# Designing a minibinder against a UPF0235 protein

The target is A2Y54_04440, a UPF0235 family protein from Chloroflexota. The site spans several strands and their neighboring loops, including the N-terminal segment. The binder has 79 residues in three helices, with helices 2 and 3 facing the target.

Target sequence: MVRKFTLHDGKRGSALTLRVTSRASRNAIVGVLNDGTIKVHLKAPPVNDKANQALIGLLAEVLQVAKSRIDIIAGATGRDKLVSVLDMDTSVAHKRIVAHIEEID

Starting binder: SLKEIKEKQKELMERLEKNEGEEVVKEVFKEFIKLWEEFVKLIEEHDEEESELAVMARSAFTSQFSFIISLLEAIKKQQ

Here is the predicted structure of the unmutated complex.
């Protein structure tokens, strides 16, 4: 890294990998795979705006952050998606997701 | 192949560590995204096998993307 900025300055972004199943009966986070991938069920097929907005809304609710902190940075039209969450450590994001799953079961 | 994916992960990280500014970081970011898409395709062809190489590659992607996103954030805040 160059001297002008460092990743260890307390500035944190996190990346989450998601696997979306589009044929589900409800919008829900349903689990975490062995490699850390987050399994998500969405009612709609993987269409552009509406399904992706539902996904962002779901994540914002579970992570307790504003929707503006969440971006789909890759796989917007695919099953596998890469999502960024600003100002949140990846381990914190996963911990909140796991806690959420355990509370609704 | 997964070996090729891991080799490219290394190469991109080396370019990122030589970081000369926002444009280079954005360029490397795009290349990591393409590589991730290739990886996802490869895993989909196989039943998301729990092979050590696949698990390591996916874990590395998560760390690498978190690193790049944090770097882009830092650059924006210094503007």
């Amino acid at each position: 890294m160059v001297r002008k900025f460092t990743l260890h300055d307390g500035k944190r972004g996190s990346a989450l990998t998601l696997r979306v199943t589009s044929r589900a009966s409800r919008n829900a986070i349903v689990g975490v795979l062995n490699d850390g991938t987050i399994k998500v069920h969405l009612k709609a097929p993987p269409v552009n705006d509406k399904a992706n907005q539902a996904l962002i809304g779901l994540l914002a609710e579970v992570l307790q952050v504003a929707k503006s902190r969440i971006d789909i940075i890759a796989g917007a039209t695919g099953r596998d998606k890469l999502v960024s969450v600003l100002d949140m450590d990846t381990s914190v994001a996963h911990k909140r997701i796991v806690a959420h799953i355990e509370e609704i079961d | 192949s997964l070996k090729e994916i891991k080799e490219k992960q290394k190469e991109l990280m080396e370019r990122l560590e030589k970081n000369e500014g926002e444009e280079v970081v954005k360029e490397v970011f795009k290349e990591f995204i393409k590589l991730w898409e290739e990886f996802v395709k490869l895993i989909e062809e196989h039943d998301e096998e729990e092979s050590e190489l696949a698990v390591m590659a996916r874990s590395a992607f998560t760390s690498q993307f978190s690193f790049i996103i944090s770097l882009l954030e830092a650059i924006k805040k210094q503007q």

All structures and binding changes here are predictions, not measurements. Each candidate is compared with the parent sequence, the best design so far, and every substitution is in the binder.

## Helix 3 and the target's N-terminal segment

Problem: One candidate changes Asn19 to Ile, Ala74 to Met and Ile75 to Phe. Asn19 has no steady target contact, Ala74 grazes target Phe5, and Ile75 packs against it. By your best estimate, does binding strengthen, weaken or hold?

Solution: It weakens greatly, by this prediction, and the parent stays. No reliable pose emerges. Two larger side chains may crowd target Phe5, but the cause is unresolved.

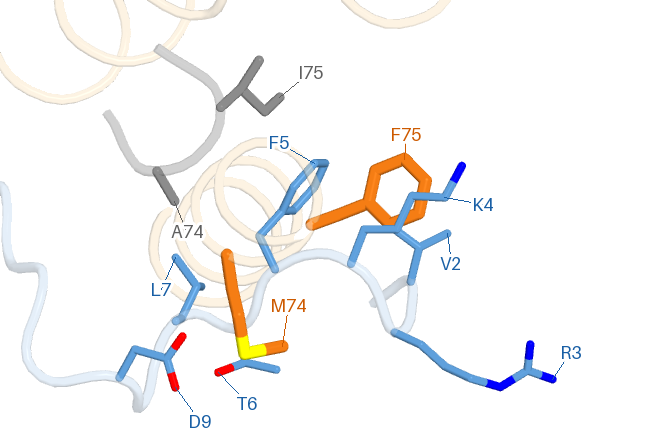
Ala74 to Met and Ile75 to Phe, overlaid on the parent's pose near target Phe5 and Leu7, with old side chains gray, new ones orange and target residues blue. Dashes in these pictures mark polar contacts in a single prediction; some don't hold up in repeat predictions, and the text doesn't count them.

Problem: Glu48 makes no lasting target contact, and Ala74 grazes target Phe5. Verdict on Glu48 to Lys with Ala74 to Lys?

Solution: Neutral, as modelled, so the parent stays. Neither lysine engages the target, which probably explains why the added charge matters little.

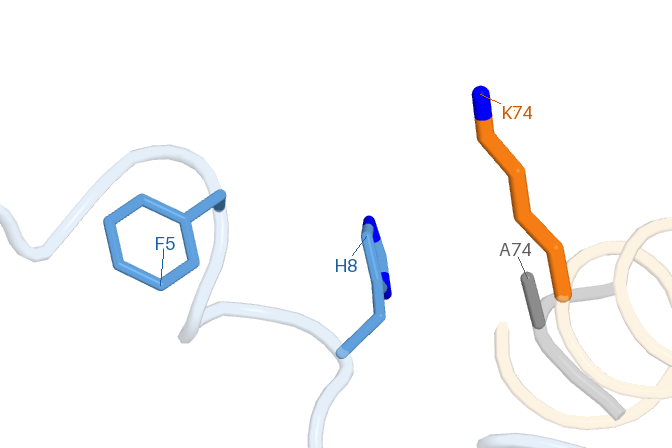
Ala74 to Lys, with target Phe5 and His8.

Problem: Leu16 has no steady target contact, Glu44 lies against target Arg79, and Phe67 against target Leu7. What happens to affinity with Leu16 to Asn, Glu44 to Pro and Phe67 to Leu?

Solution: Predicted affinity falls steeply, and the candidate is discarded. Its placement is uncertain. Proline may disrupt helix 2, and asparagine may loosen the binder's core.

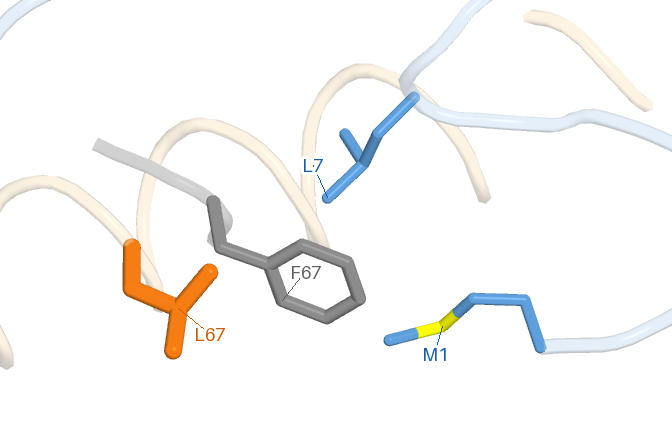
Phe67 to Leu, overlaid on the parent's pose beside target Met1 and Leu7.

## The helix faces along the strands

Problem: Ile33 brushes target Ile73 and Ala74, while Thr62 brushes target Ala15, Thr17 and Thr90. Judge Ile33 to Lys with Thr62 to Val: does binding drop?

Solution: No, predicted binding climbs, and this becomes the parent. Lys33 packs against target Ile73, Val62 keeps the same light contacts, and binder Ser66 gains target Ser14. Lysine's long hydrocarbon stem may supply useful reach, though neither substitution is tested alone.

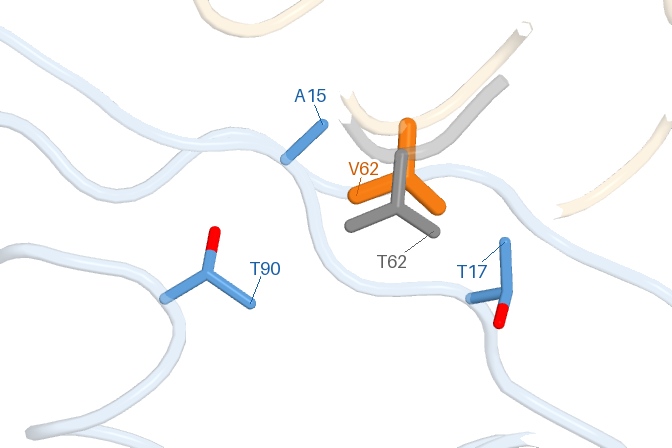
Thr62 to Val, with target Ala15, Thr17 and Thr90.

Problem: Glu44 now only grazes target Arg79, and Leu71 rests on target Leu7. Can you tell how binding shifts, if at all, with Glu44 to Asp and Leu71 to Ile?

Solution: It shifts downward in the prediction, so the parent stays. Asp44 forms a salt bridge with target Arg79, but Ile71 loses its contact and binder Ser66 leaves target Ser14. The lost packing may outweigh an exposed charge pair.

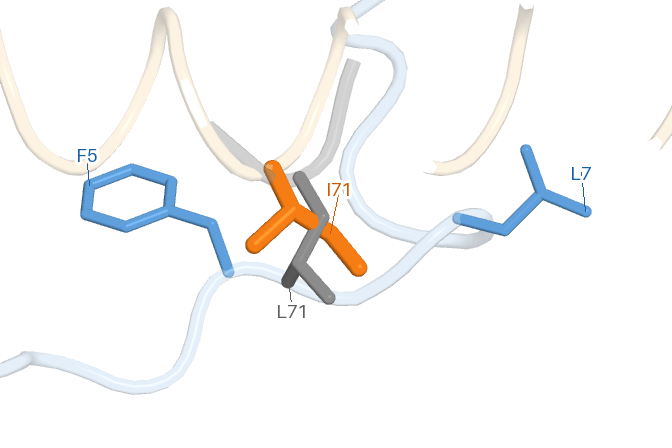
Leu71 to Ile, with target Phe5 and Leu7.

Problem: Val40 packs against target Asp80, and Ile69 against target Gly13 and Ser84. Would you estimate that Val40 to Ala with Ile69 to Met strengthens, weakens or preserves binding?

Solution: It strengthens binding, by this estimate, and both carry forward. Ala40 only skims target Asp80, and Met69 keeps target Gly13. The binder repositions: Trp36 hydrogen-bonds to the target's Asp80 backbone, Phe32 reaches target Leu82, and Glu49 meets target Arg19, although Phe65 and Ser66 lose contacts. The smaller alanine may let helix 2 settle better.

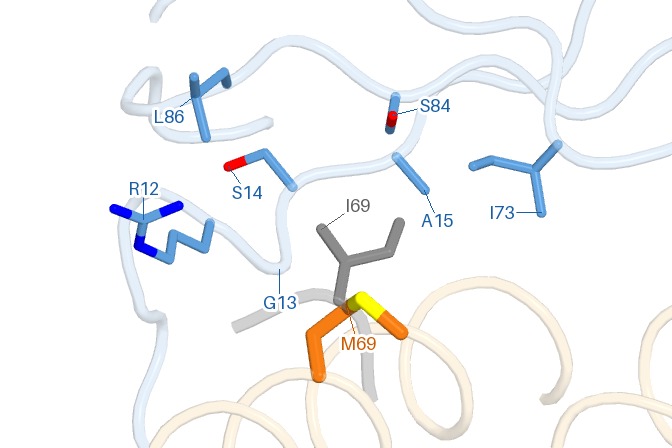
Ile69 to Met, with target Gly13, Ser84 and Leu86.

Problem: Val55 rests on target Asp35, while Phe65 covers target Gly13, Ser14, Ala15, Ile73 and Ser84. Verdict on Val55 to Lys with Phe65 to Asp?

Solution: Strongly detrimental, as computed, and the parent stays. The pose moves, and Lys55 hardly reaches target Asp35. Asp65 hydrogen-bonds to target Thr90 but retains only Ala15 from that patch. A small, charged group is probably a poor replacement for a broad nonpolar ring.

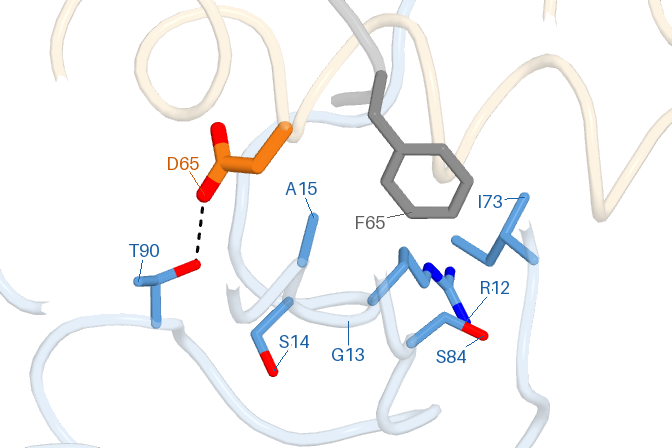
Phe65 to Asp, with target Ala15, Ile73 and Thr90.

Problem: Trp36 contacts target Thr17, Ala74, Asp80, Lys81 and Leu82, while Val62 skims target Ala15 and Thr17. What happens to affinity with Trp36 to Met and Val62 to Arg?

Solution: Modelled affinity falls, and neither is kept. In a shifted pose, Arg62 hydrogen-bonds to target Thr17 and the Asp35 backbone. Met36 loses target Thr17, Leu82 and the bond to the Asp80 backbone, plausibly because it lacks tryptophan's flat surface and ring NH.

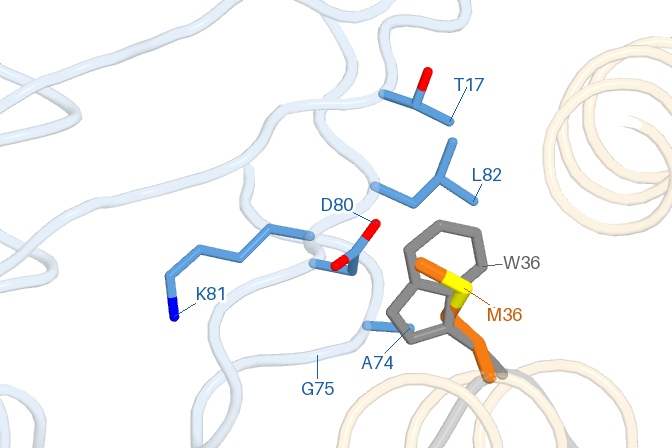
Trp36 to Met, with target Ala74, Asp80, Lys81 and Leu82.

## Around the binder's loop

Problem: Glu44 packs against target Arg79, while Glu50, in the loop, has no steady partner. Judge Glu44 to Ser with Glu50 to Ile: does binding drop?

Solution: Yes, predicted binding drops sharply, so the parent stays. Ser44's backbone hydrogen-bonds to target Arg79, and Ile50 brushes target Asp35. The pose moves, and binder Asp47 pairs with target Arg79, but Glu49 loses that salt bridge and its contact with target Arg19. Removing two acids near these arginines may be costly.

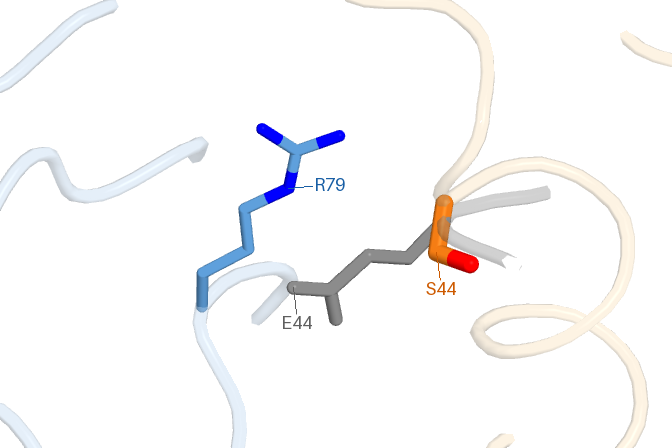
Glu44 to Ser, with target Arg79.

Problem: Ile43 lightly touches target Arg19, Arg79 and Asp80. Arg58 lies on target Thr17, forms a salt bridge with Asp35 and hydrogen-bonds to Thr37. How does binding shift, if at all, with Ile43 to His and Arg58 to Trp?

Solution: It shifts far downward in the prediction, and the candidate is dropped. There is no dependable pose to inspect. Tryptophan cannot form that salt bridge, a likely cost, though histidine may contribute.

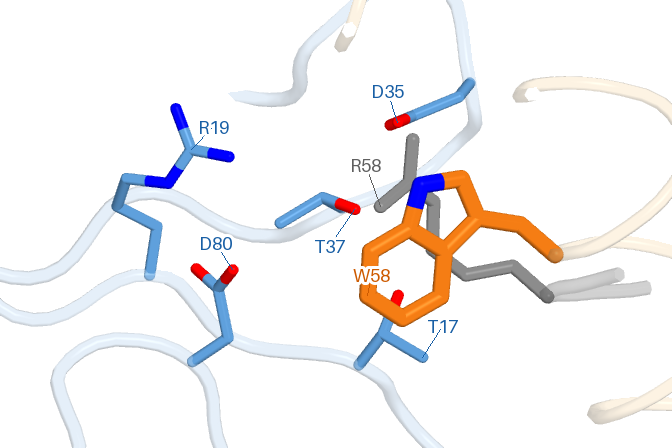
Arg58 to Trp, overlaid on the parent's pose near target Thr17, Asp35 and Thr37.

Problem: Glu37 hydrogen-bonds to the target's Gly75 backbone, while Glu50 and Gln78 lack steady contacts. What is your estimate for Glu37 to Asp, Glu50 to Asp and Gln78 to Ser: stronger, weaker or unchanged binding?

Solution: Stronger, by this estimate, and all three enter the parent sequence. Asp37 keeps the hydrogen bond, Ser78 stays free, and Asp50 forms a salt bridge with target Arg19. The shorter acid may position its charge better, though its contribution is not isolated.

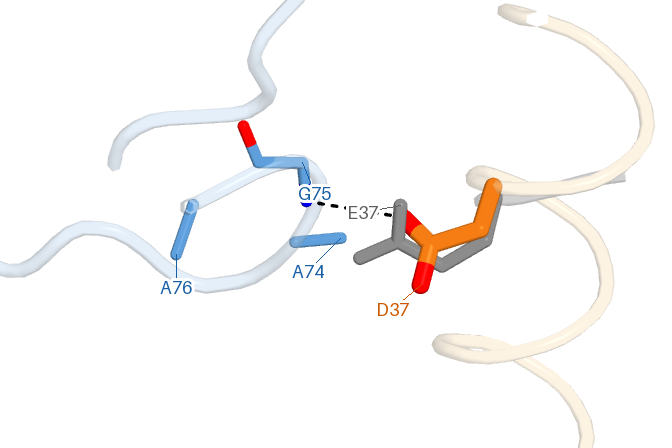
Glu37 to Asp, with target Ala74, Gly75 and Ala76.

## The middle of helix 3

Problem: Asp47 has no steady target contact, and Ser66 just reaches target Arg12 and Gly13. Verdict on Asp47 to Gly with Ser66 to Tyr?

Solution: Beneficial, as predicted, giving a new parent. Gly47 makes no contact. Tyr66 packs against target Arg3, Lys4, Phe5, Ser14 and Ala15, and hydrogen-bonds to Thr90 and the Ala15 backbone. As the pose adjusts, binder Met69 gains target Phe5 and Glu73 gains target Leu7, while Lys33 and Asp37 lose their partners. Tyrosine seems to fill space that serine leaves empty.

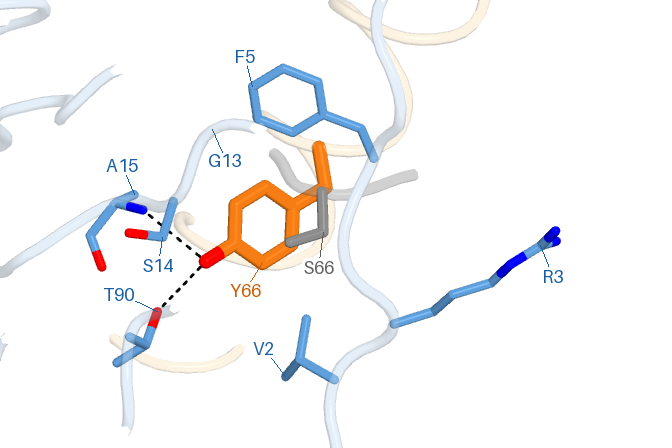
Ser66 to Tyr, with target Arg3, Phe5, Ala15 and Thr90.

Problem: Glu44 lies against target Arg79, near Asp80, and Tyr66 holds the contacts just described. What happens to affinity with Glu44 to Arg and Tyr66 to Asn?

Solution: Computed affinity falls, and the parent stays. Arg44 puts positive charge beside target Arg79, and Asn66 merely grazes target Gly13. The binder moves, with Met69 leaving target Phe5 and Glu73 leaving target Leu7. Both repulsion and lost aromatic packing could contribute.

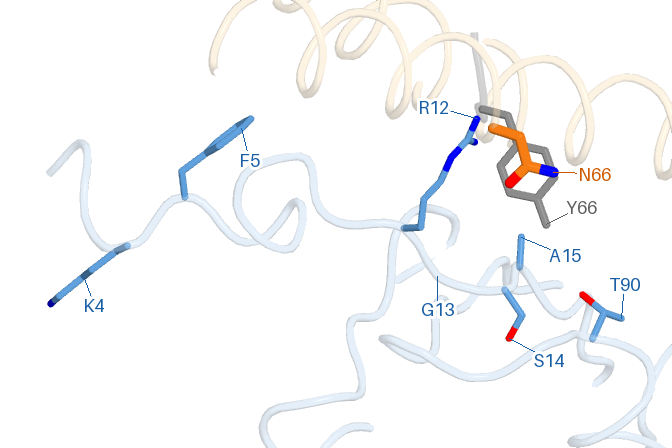
Tyr66 to Asn, with target Phe5, Gly13, Ala15 and Thr90.

## The two contact helices

Problem: Phe32 packs against target Leu82, and Ala40 against target Asp80. Judge Phe32 to Leu with Ala40 to Ile: does binding drop?

Solution: Yes, modelled binding drops steeply, and neither is kept. Leu32 loses contact, while Ile40 still meets target Asp80. The pose changes, and new salt bridges form, but binder Glu49 and Asp50 lose their bonds to target Arg19. Isoleucine's bulk may displace helix 2, consistent with the earlier gain when alanine replaces valine.

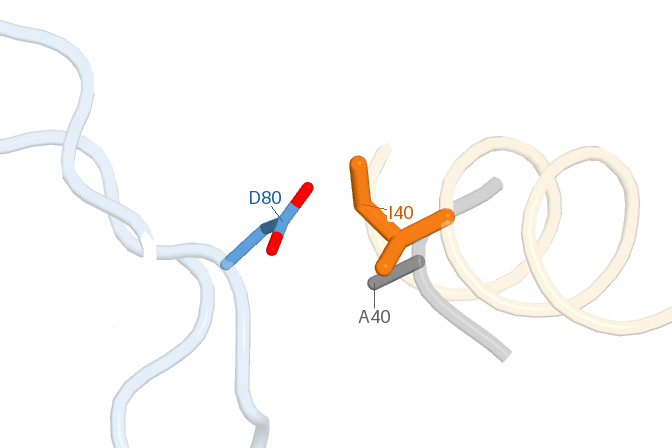
Ala40 to Ile, with target Asp80.

Problem: Trp36 covers target Ala74, Asp80, Lys81 and Leu82, and Lys77 brushes target His8. Could you say how binding shifts, if at all, with Trp36 to Met and Lys77 to Leu?

Solution: It shifts far downward in the prediction, leaving the parent in place. Met36 keeps only target Ala74, and Leu77 has no steady partner. The pose moves, and binder Glu49 loses its bonds to target Arg19 and Arg79. Both Met36 candidates fare worse, suggesting that tryptophan anchors helix 2.

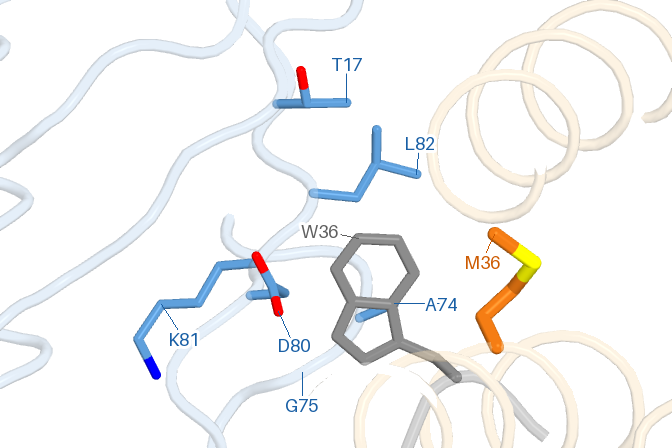
Trp36 to Met, with target Ala74, Asp80 and Leu82.

Problem: Arg58 engages target Thr17, Asp35 and Thr37, while Tyr66 reaches from target Phe5 to Thr90. By your estimate, does Arg58 to Thr with Tyr66 to Ser strengthen, weaken or preserve binding?

Solution: It weakens binding greatly, by this prediction, and the candidate is set aside. In the altered pose, Thr58 retains only target Thr17, and Ser66 has no steady contact. Both short side chains probably fail to reach the former bonding partners.

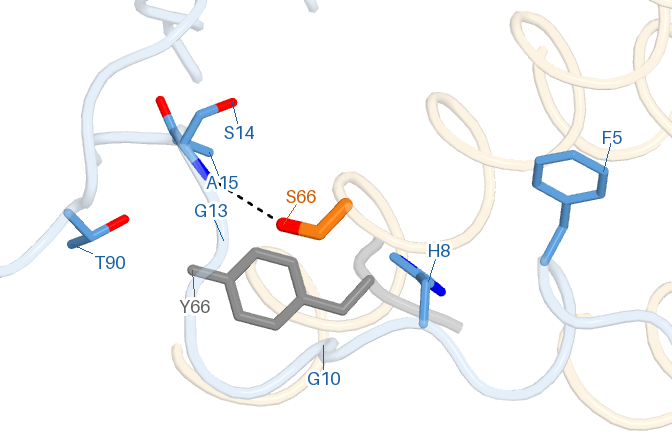
Tyr66 to Ser, with target Phe5, Ala15 and Thr90.

## What the target wants

The best design is the candidate that introduces Gly47 and Tyr66, also carrying Lys33, Asp37, Ala40, Asp50, Val62, Met69 and Ser78. It is predicted to bind far better than the start, with a confidently modelled interface.

Final binder: SLKEIKEKQKELMERLEKNEGEEVVKEVFKEFKKLWDEFAKLIEEHGEEDSELAVMARSAFVSQFYFIMSLLEAIKKSQ

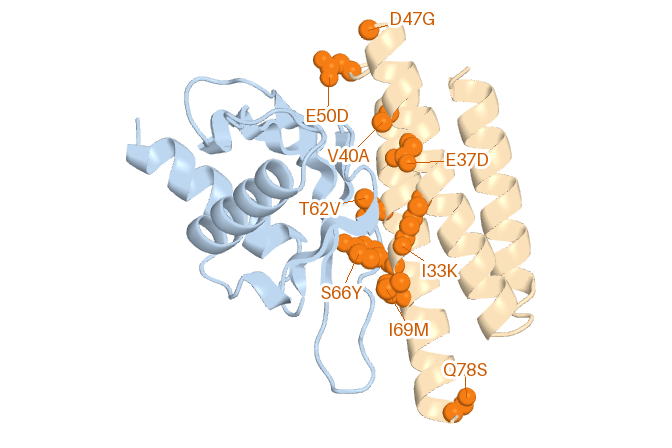
The final complex, with the target pale blue, the binder pale orange and side chains that differ from the start as orange spheres.

Since substitutions always come in groups, each preference is an inference. The predictions favor aromatic side chains on both contact helices: Phe32 and Trp36 against target Leu82 and its neighbors, Phe65 over target Ala15 and Ile73, and Tyr66 packing on target Phe5 while hydrogen-bonding to Thr90. They also favor a small residue at binder position 40, facing target Asp80.

Among charged residues, the predictions favor Arg58 for target Asp35 and Thr37, and the acids Glu44, Glu49 and Asp50 near target Arg19 and Arg79. They disfavor shrinking the aromatics, adding bulk at position 40, replacing Arg58, or putting proline or positive charge at position 44. A new salt bridge or hydrogen bond is not expected to make up for losing broad packing.